# Substitutions in a minibinder against a SUKH superfamily protein

The target is a SUKH superfamily protein from Cytophagales.

Target sequence: MDKTWLEPWGVVSESQKAAIKNQLQAEITLYHPLFEEQLEPIGRSFASDDVLFLREGGKLAVVHLTWSGPGDDEYPLTEFFSTWSEFASKKMALDNLSY

Starting binder sequence: MKLLEKIIIWRVSAKGSKKYIIPVGELVEEISYELTENGILKISVNDNPKYTFYVDVKLFDEVEIRADGKRVIFFGDTEKESEAVAINFVFIDN

Computed backbone of the complex, before any changes:
């Protein structure tokens, strides 16, 4: 079943995927909740620095990448969602209304 | 006008990342982006040659300039090992 995207959210282009994965690794420190997780970028907002990552077990995280250097226990700012439906209703739909 | 503290050039690849910091400390009226017919993107601060970058965009798959102009990211460096290069213009809080 294909995911339905609402602007400004869309798929991560193939040309950007590797860079985004490596940038996440560069920003995540040992104090961050996502440390050592296997994460796949699957979407991004084209109105912000937000990237949607697929976590283990179908869980999701939206990460606000800085592209400036390593973070800490608070940065990069991260929002967690248990399912696609939760992300879609609590984040994507609201972003679509306000962008 | 705002005070531009520094410019951060950030490179990321599978092998790691590097940060280069250019201190500025000058009041900035504008950051301009001008693409020539030859595919050269000129990035300048107050049109000051000391803080001007010339980037051949044909060496990259994509170029993204943030809406406020304070960051540009070049994705997919075809000649280098970098998977992205970002130029960040860091201002002191207004």
């Amino acid at each position: 079943m294909d995911k339905t995207w609402l602007e400004p959210w869309g798929v991560v282009s193939e040309s950007q995927k590797a860079a985004i994965k490596n940038q996440l690794q560069a920003e995540i420190t040992l104090y961050h909740p996502l440390f050592e997780e296997q994460l796949e970028p699957i979407g991004r907002s084209f109105a912000s620095d937000d990237v949607l990552f697929l976590r283990e077990g179908g869980k999701l995280a939206v990460v606000h990448l800085t592209w400036s250097g390593p973070g800490d226990d608070e940065y990069p700012l991260t929002e967690f969602f248990s399912t696609w439906s939760e992300f879609a209703s609590k984040k994507m739909a609201l972003d679509n209304l306000s962008y | 006008m705002k005070l531009l503290e520094k410019i951060i050039i950030w490179r990321v690849s599978a092998k790691g990342s590097k940060k280069y910091i250019i201190p500025v400390g000058e009041l900035v009226e504008e950051i301009s982006y001008e693409l020539t017919e030859n595919g050269i993107l000129k990035i300048s601060v107050n049109d000051n040659p000391k803080y001007t970058f010339y980037v051949d965009v044909k060496l990259f798959d994509e170029v993204e300039i943030r809406a406020d102009g304070k960051r540009v990211i070049f994705f997919g460096d075809t000649e280098k090992e970098s998977e992205a290069v970002a130029i960040n213009f860091v201002f002191i809080d207004n």

All structures and binding outcomes here are computed predictions, with no experiment behind them.

## S13->K/E83->L

Binder S13 grazes target N22, while binder E83 hydrogen-bonds to N22 and rests against A18 and A19. What do lysine and leucine do here?

Result: Predicted binding is much weaker than for the starting design, which remains the incumbent. The variant cannot be placed reliably on the target. Leucine's side chain cannot hydrogen-bond to N22, but either substitution could be responsible.

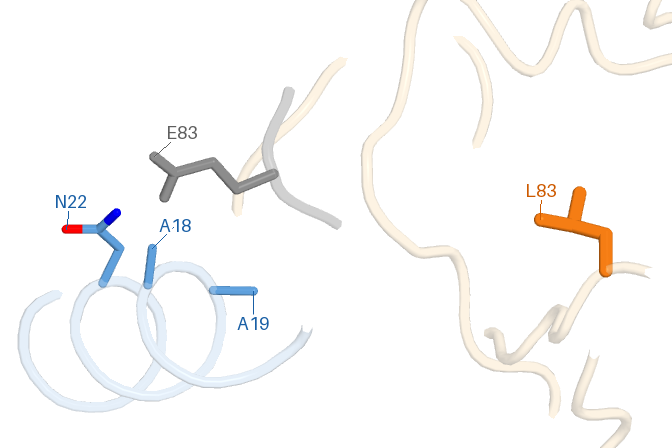
E83->L near target A18, A19 and N22, with the variant overlaid on the earlier pose; in close-ups the old side chain is gray, the new one orange and target residues blue. Throughout, dashed lines are the polar contacts of just the one model drawn; the text goes by what most predictions agree on, which may be fewer bonds.

## A14->R/R71->Y

Binder A14 brushes target N22. Binder R71 forms a salt bridge with target D49, hydrogen-bonds to the T66 backbone and lies against W67. How does the variant fare?

Result: It is predicted to bind much more weakly, with no dependable pose. Tyrosine cannot form the salt bridge, a plausible cost, though the new arginine may also interfere.

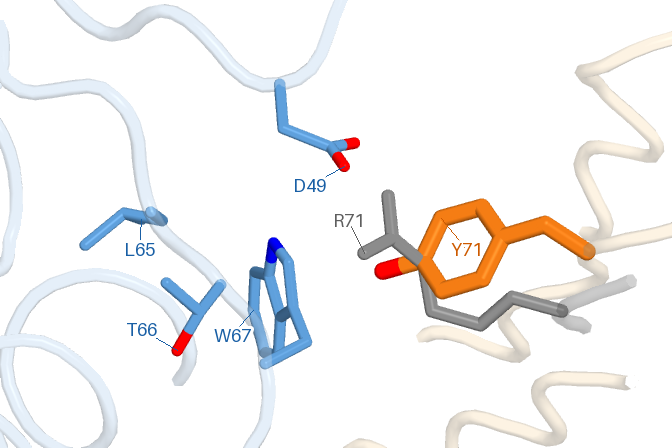
R71->Y beside target D49, L65, T66 and W67.

## E62->K

Binder E62 hydrogen-bonds to target S13, S15 and Q16. What follows from reversing its charge?

Result: Predicted binding is about the same, and the incumbent stays. K62 only skims Q16, and binder W10 loses contact with target A26. The glutamate's hydrogen bonds apparently contribute little net benefit, perhaps because water can satisfy the same groups.

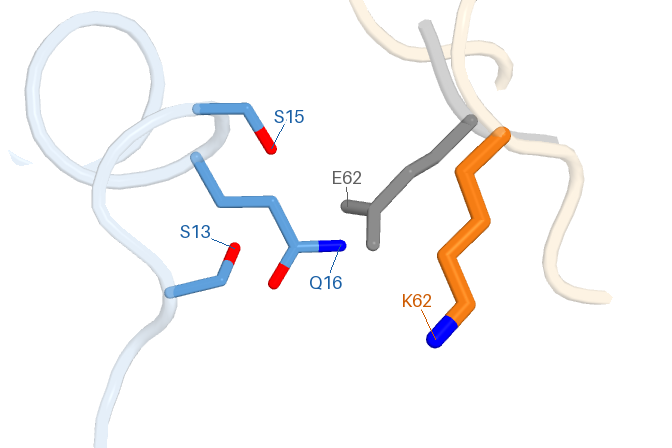
E62->K beside target S13, S15 and Q16.

## F75->T/A86->F

Binder F75 sits against target Q16, A19 and W67, and binder A86 lightly touches W67. What happens when position 75 shrinks and position 86 gains a ring?

Result: Predicted binding is far weaker, and no reliable complex emerges. Threonine may leave a gap, or the new phenylalanine may crowd W67.

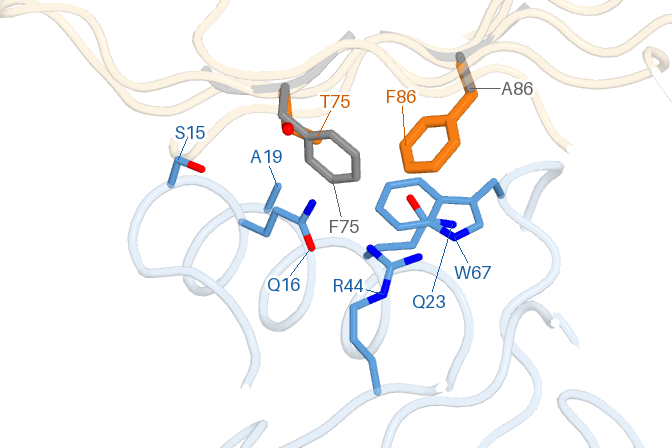
F75->T/A86->F overlaid on the earlier pose, with target S15, Q16, A19, Q23, R44 and W67.

## S17->K/A86->S

Binder S17 has marginal contact with target A26, as binder A86 does with W67. What is the effect of lysine and serine?

Result: The prediction is weaker binding, with an uncertain pose. Such light contacts do not explain the loss, and neither substitution can be singled out.

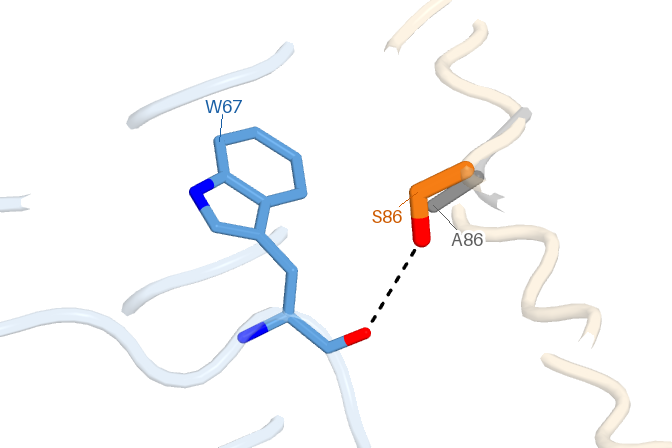
A86->S beside target W67.

## R71->Y/F75->Y

Binder R71 pairs with target D49, and both it and binder F75 touch W67. How do two tyrosines compare?

Result: Predicted binding is much weaker, and the variant finds no trustworthy placement. Both variants containing Y71 fare badly, which suggests that the salt bridge matters. Neither isolates it, however, and the added hydroxyl at 75 could carry its own cost.

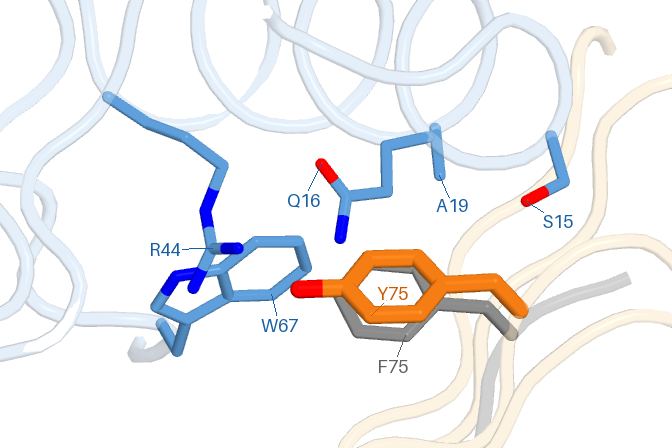
F75->Y among target S15, Q16, A19, R44 and W67.

## I73->L

Binder I73, on the same strand as R71 and F75, leans against target W67. What does its isomer do?

Result: Predicted binding is stronger, and this variant becomes the incumbent. L73 still meets W67, so the contacts alone do not explain the gain. Leucine branches farther from the backbone and may fit the indole ring more closely.

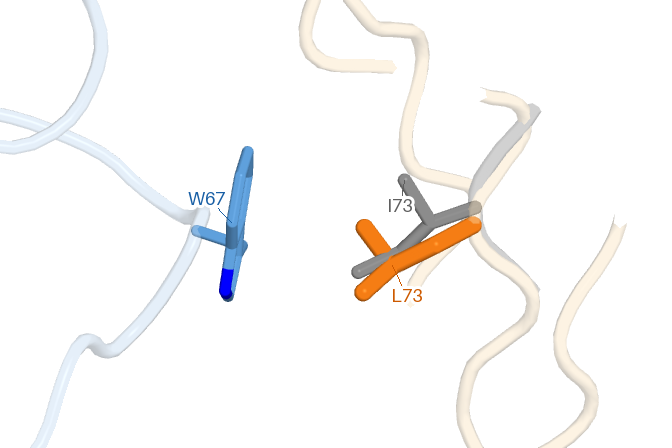
I73->L against target W67.

## E83->D

In the new incumbent, binder E83 touches target A19. Does shortening it by one carbon matter?

Result: Predicted binding is essentially unchanged, so E83 stays. D83 touches A18 as well as A19 and hydrogen-bonds to N22. Extra contacts evidently need not improve a design, and either acid seems acceptable here.

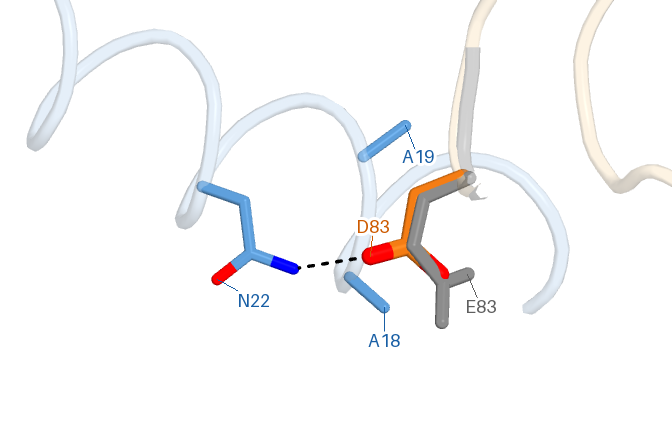
E83->D beside target A18, A19 and N22.

## A67->P/G76->L

Neither binder A67, in a loop, nor binder G76, in a strand, keeps contact with the target. What do proline and leucine change?

Result: The variant is predicted to bind more strongly, and both substitutions join the incumbent. P67 grazes target F46 and A47, while L76 has no lasting target contact. Binder D77 now meets target S15, binder E62 regains its hydrogen bond to target S13, and binder R66 comes near the like charge of target R44. Proline may stiffen the loop, and leucine suits a strand better than glycine, but the credit cannot be divided.

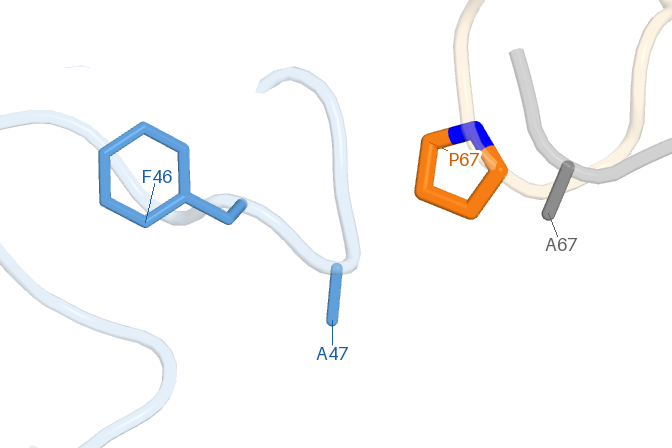
A67->P beside target F46 and A47.

## F75->I

Binder F75 spans target Q16, A19 and W67. How does a smaller, branched hydrophobic side chain compare?

Result: Predicted binding is weaker. I75 retains Q16 and A19 but misses W67, and binder R71 loses its hydrogen bond to the target T66 backbone. A new bond from binder S82 to the target A19 backbone does not compensate. The phenyl ring probably supplies the reach needed to meet W67.

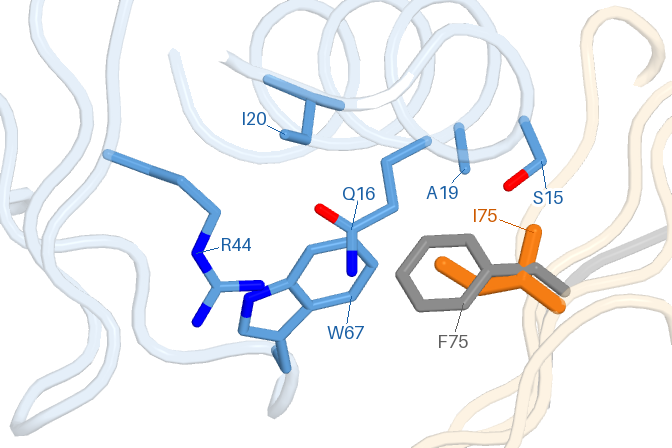
F75->I among target S15, Q16, A19, I20, R44 and W67.

## E62->T/R66->Q

Binder E62 hydrogen-bonds to target S13, S15 and Q16. Binder R66 forms a salt bridge with target D49 and hydrogen-bonds to the backbones of S45 and S48. What if both become neutral?

Result: This variant has weaker predicted binding. T62 bonds only to Q16, and Q66 only to D49. Since position 62 earlier tolerated lysine, losing the arginine is the likelier cause, though it is not isolated.

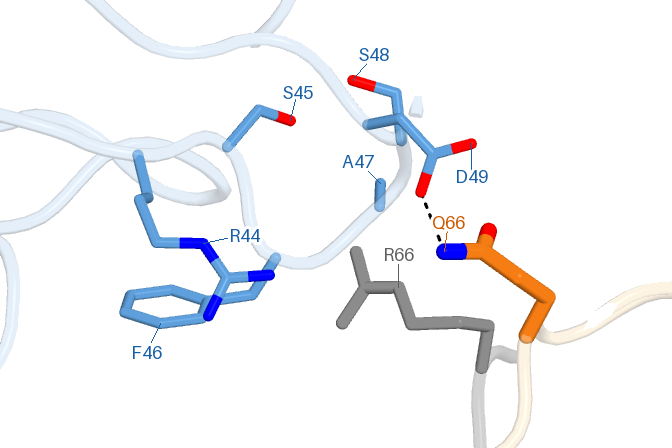
R66->Q beside target R44, S45, F46, A47, S48 and D49.

## W10->M

Binder W10 lies across target helix residues Q23, A26 and E27 and the loop from W67 to P70. How does methionine serve?

Result: Binding is predicted to be weaker. M10 keeps Q23, W67, S68 and G69 but gives up A26, E27 and P70. Binder K19 trades its hydrogen bond to the target S68 backbone for contact with G69. A narrow, flexible chain probably cannot cover helix and loop as the broad indole does.

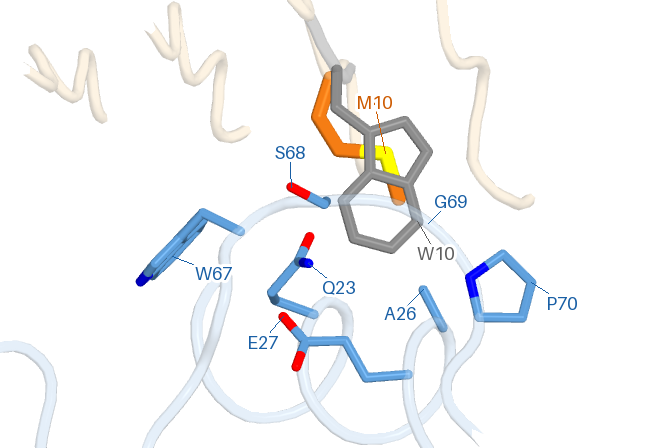
W10->M among target Q23, A26, E27, W67, S68, G69 and P70.

## E62->D

Binder E62 reaches target S13, S15 and Q16. What happens with the same charge on a shorter side chain?

Result: Predicted binding is stronger, making this the incumbent. D62 hydrogen-bonds to S15 and Q16 but no longer to S13. The contacts do not explain the gain; aspartate may give up less flexibility in forming its bonds. That would fit the earlier tie with lysine, if the longer glutamate's bonds barely repay their cost.

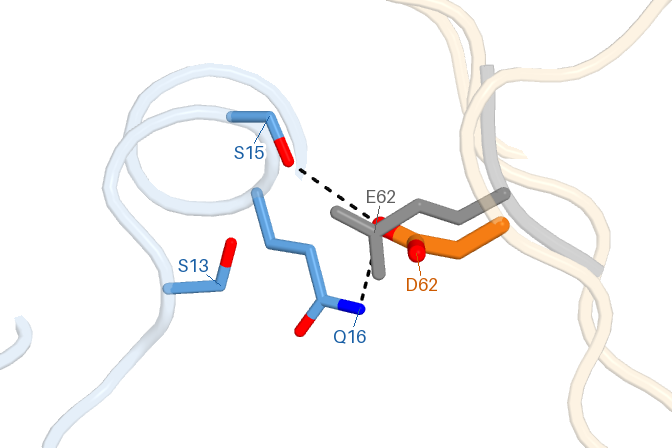
E62->D beside target S13, S15 and Q16.

## S82->M

Binder S82 nestles against target A18 and A19, and its backbone hydrogen-bonds to N22. What does a longer, hydrophobic side chain do?

Result: Predicted binding becomes much weaker. M82 keeps A18 and the backbone bond but loses A19. Binder W10 stops lying against target Q23, A26 and E27, hydrogen-bonding to Q23 instead. The added bulk may push the binder off this helix.

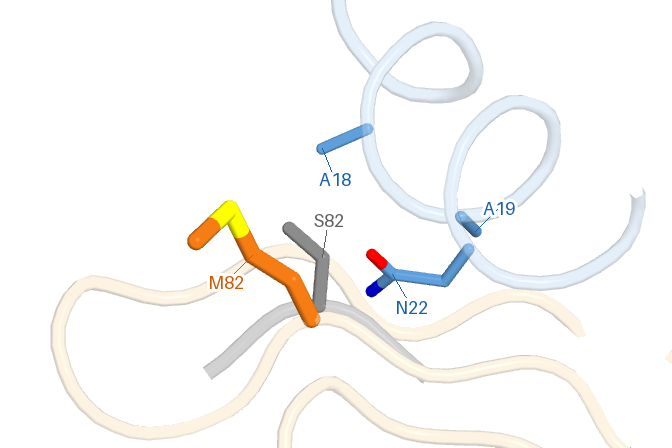
S82->M beside target A18, A19 and N22.

## E64->M

Binder E64 forms a salt bridge with target R44 and a hydrogen bond with Q16. How does a nonpolar side chain of similar length fare?

Result: Far weaker binding is predicted. M64 lies against R44 and F46 but makes neither polar interaction. Binder I8 loses target S68, and binder W10 loses target A26 and E27 while gaining a hydrogen bond to Q23. Nonpolar contact seems a poor replacement for the charge pair.

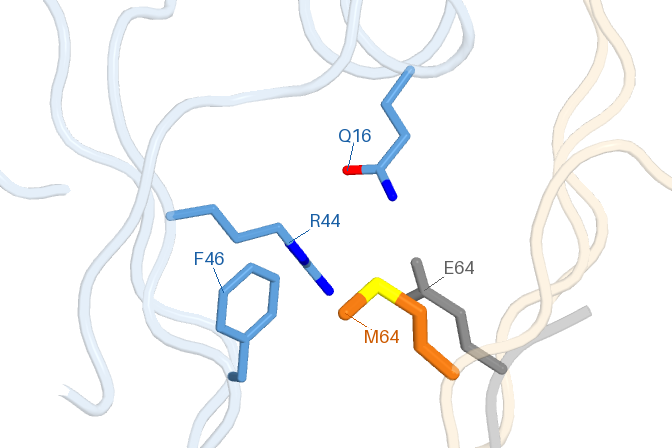
E64->M beside target Q16, R44 and F46.

## E64->Q

Glutamine resembles binder E64, the partner of target R44 and Q16, but is uncharged. What does that difference do?

Result: Predicted binding is again much weaker. Q64 hydrogen-bonds to R44 but loses Q16, and binder I8 and W10 shift as they do with methionine. Together, these variants point to the negative charge itself, which may also ease the repulsion between target R44 and binder R66.

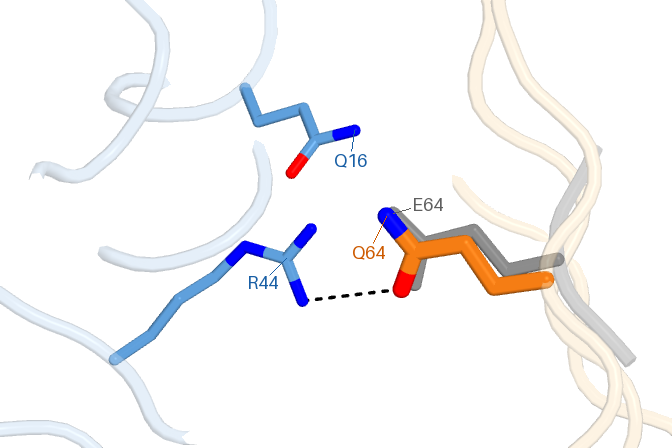
E64->Q beside target Q16 and R44.

## R66->S/P67->G

Binder R66 engages target D49 and the S45 and S48 backbones, while binder P67 rests on target A47. What do serine and glycine do to this loop?

Result: The variant is predicted to bind far more weakly. Neither new residue stays in contact with the target, and binder I8, W10 and V12 lose target S68, E27 and A26, respectively. Removing the arginine's interactions and loosening the loop probably both contribute.

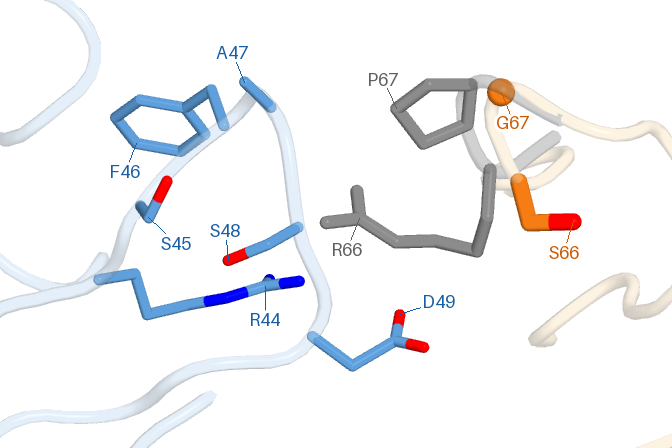
R66->S/P67->G beside target R44, S45, F46, A47, S48 and D49.

## The final design

The best design carries E62->D/A67->P/I73->L/G76->L. Its predicted binding is much stronger than the starting design's, and its interface is modelled with confidence.

Final binder sequence: MKLLEKIIIWRVSAKGSKKYIIPVGELVEEISYELTENGILKISVNDNPKYTFYVDVKLFDDVEIRPDGKRVLFFLDTEKESEAVAINFVFIDN

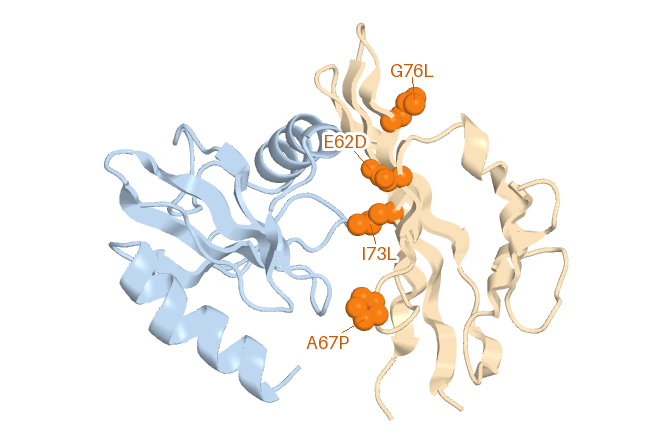
The final complex, with the target pale blue, the binder pale orange and side chains that differ from the start as orange spheres.

## What this target wants from a binder

The predictions favor a snug hydrophobic setting for target W67: tryptophan at binder position 10, leucine at 73 and phenylalanine at 75. W10 and F75 also reach the target helix, and replacing either with a smaller, nonaromatic side chain weakens predicted binding.

They also favor complementary charges, most clearly glutamate at binder 64 opposite target R44. Arginines at binder 66 and 71 pair with target D49 and bond to nearby backbone, though both are replaced only in double substitutions. Aspartate is preferred at binder 62, beside target S15 and Q16, and binder P67 and L76 help as a pair.

By these predictions, a binder should avoid bulk at its position 82, where serine fits against target A18 and A19, and avoid neutralizing the salt bridges or shrinking the aromatic side chains.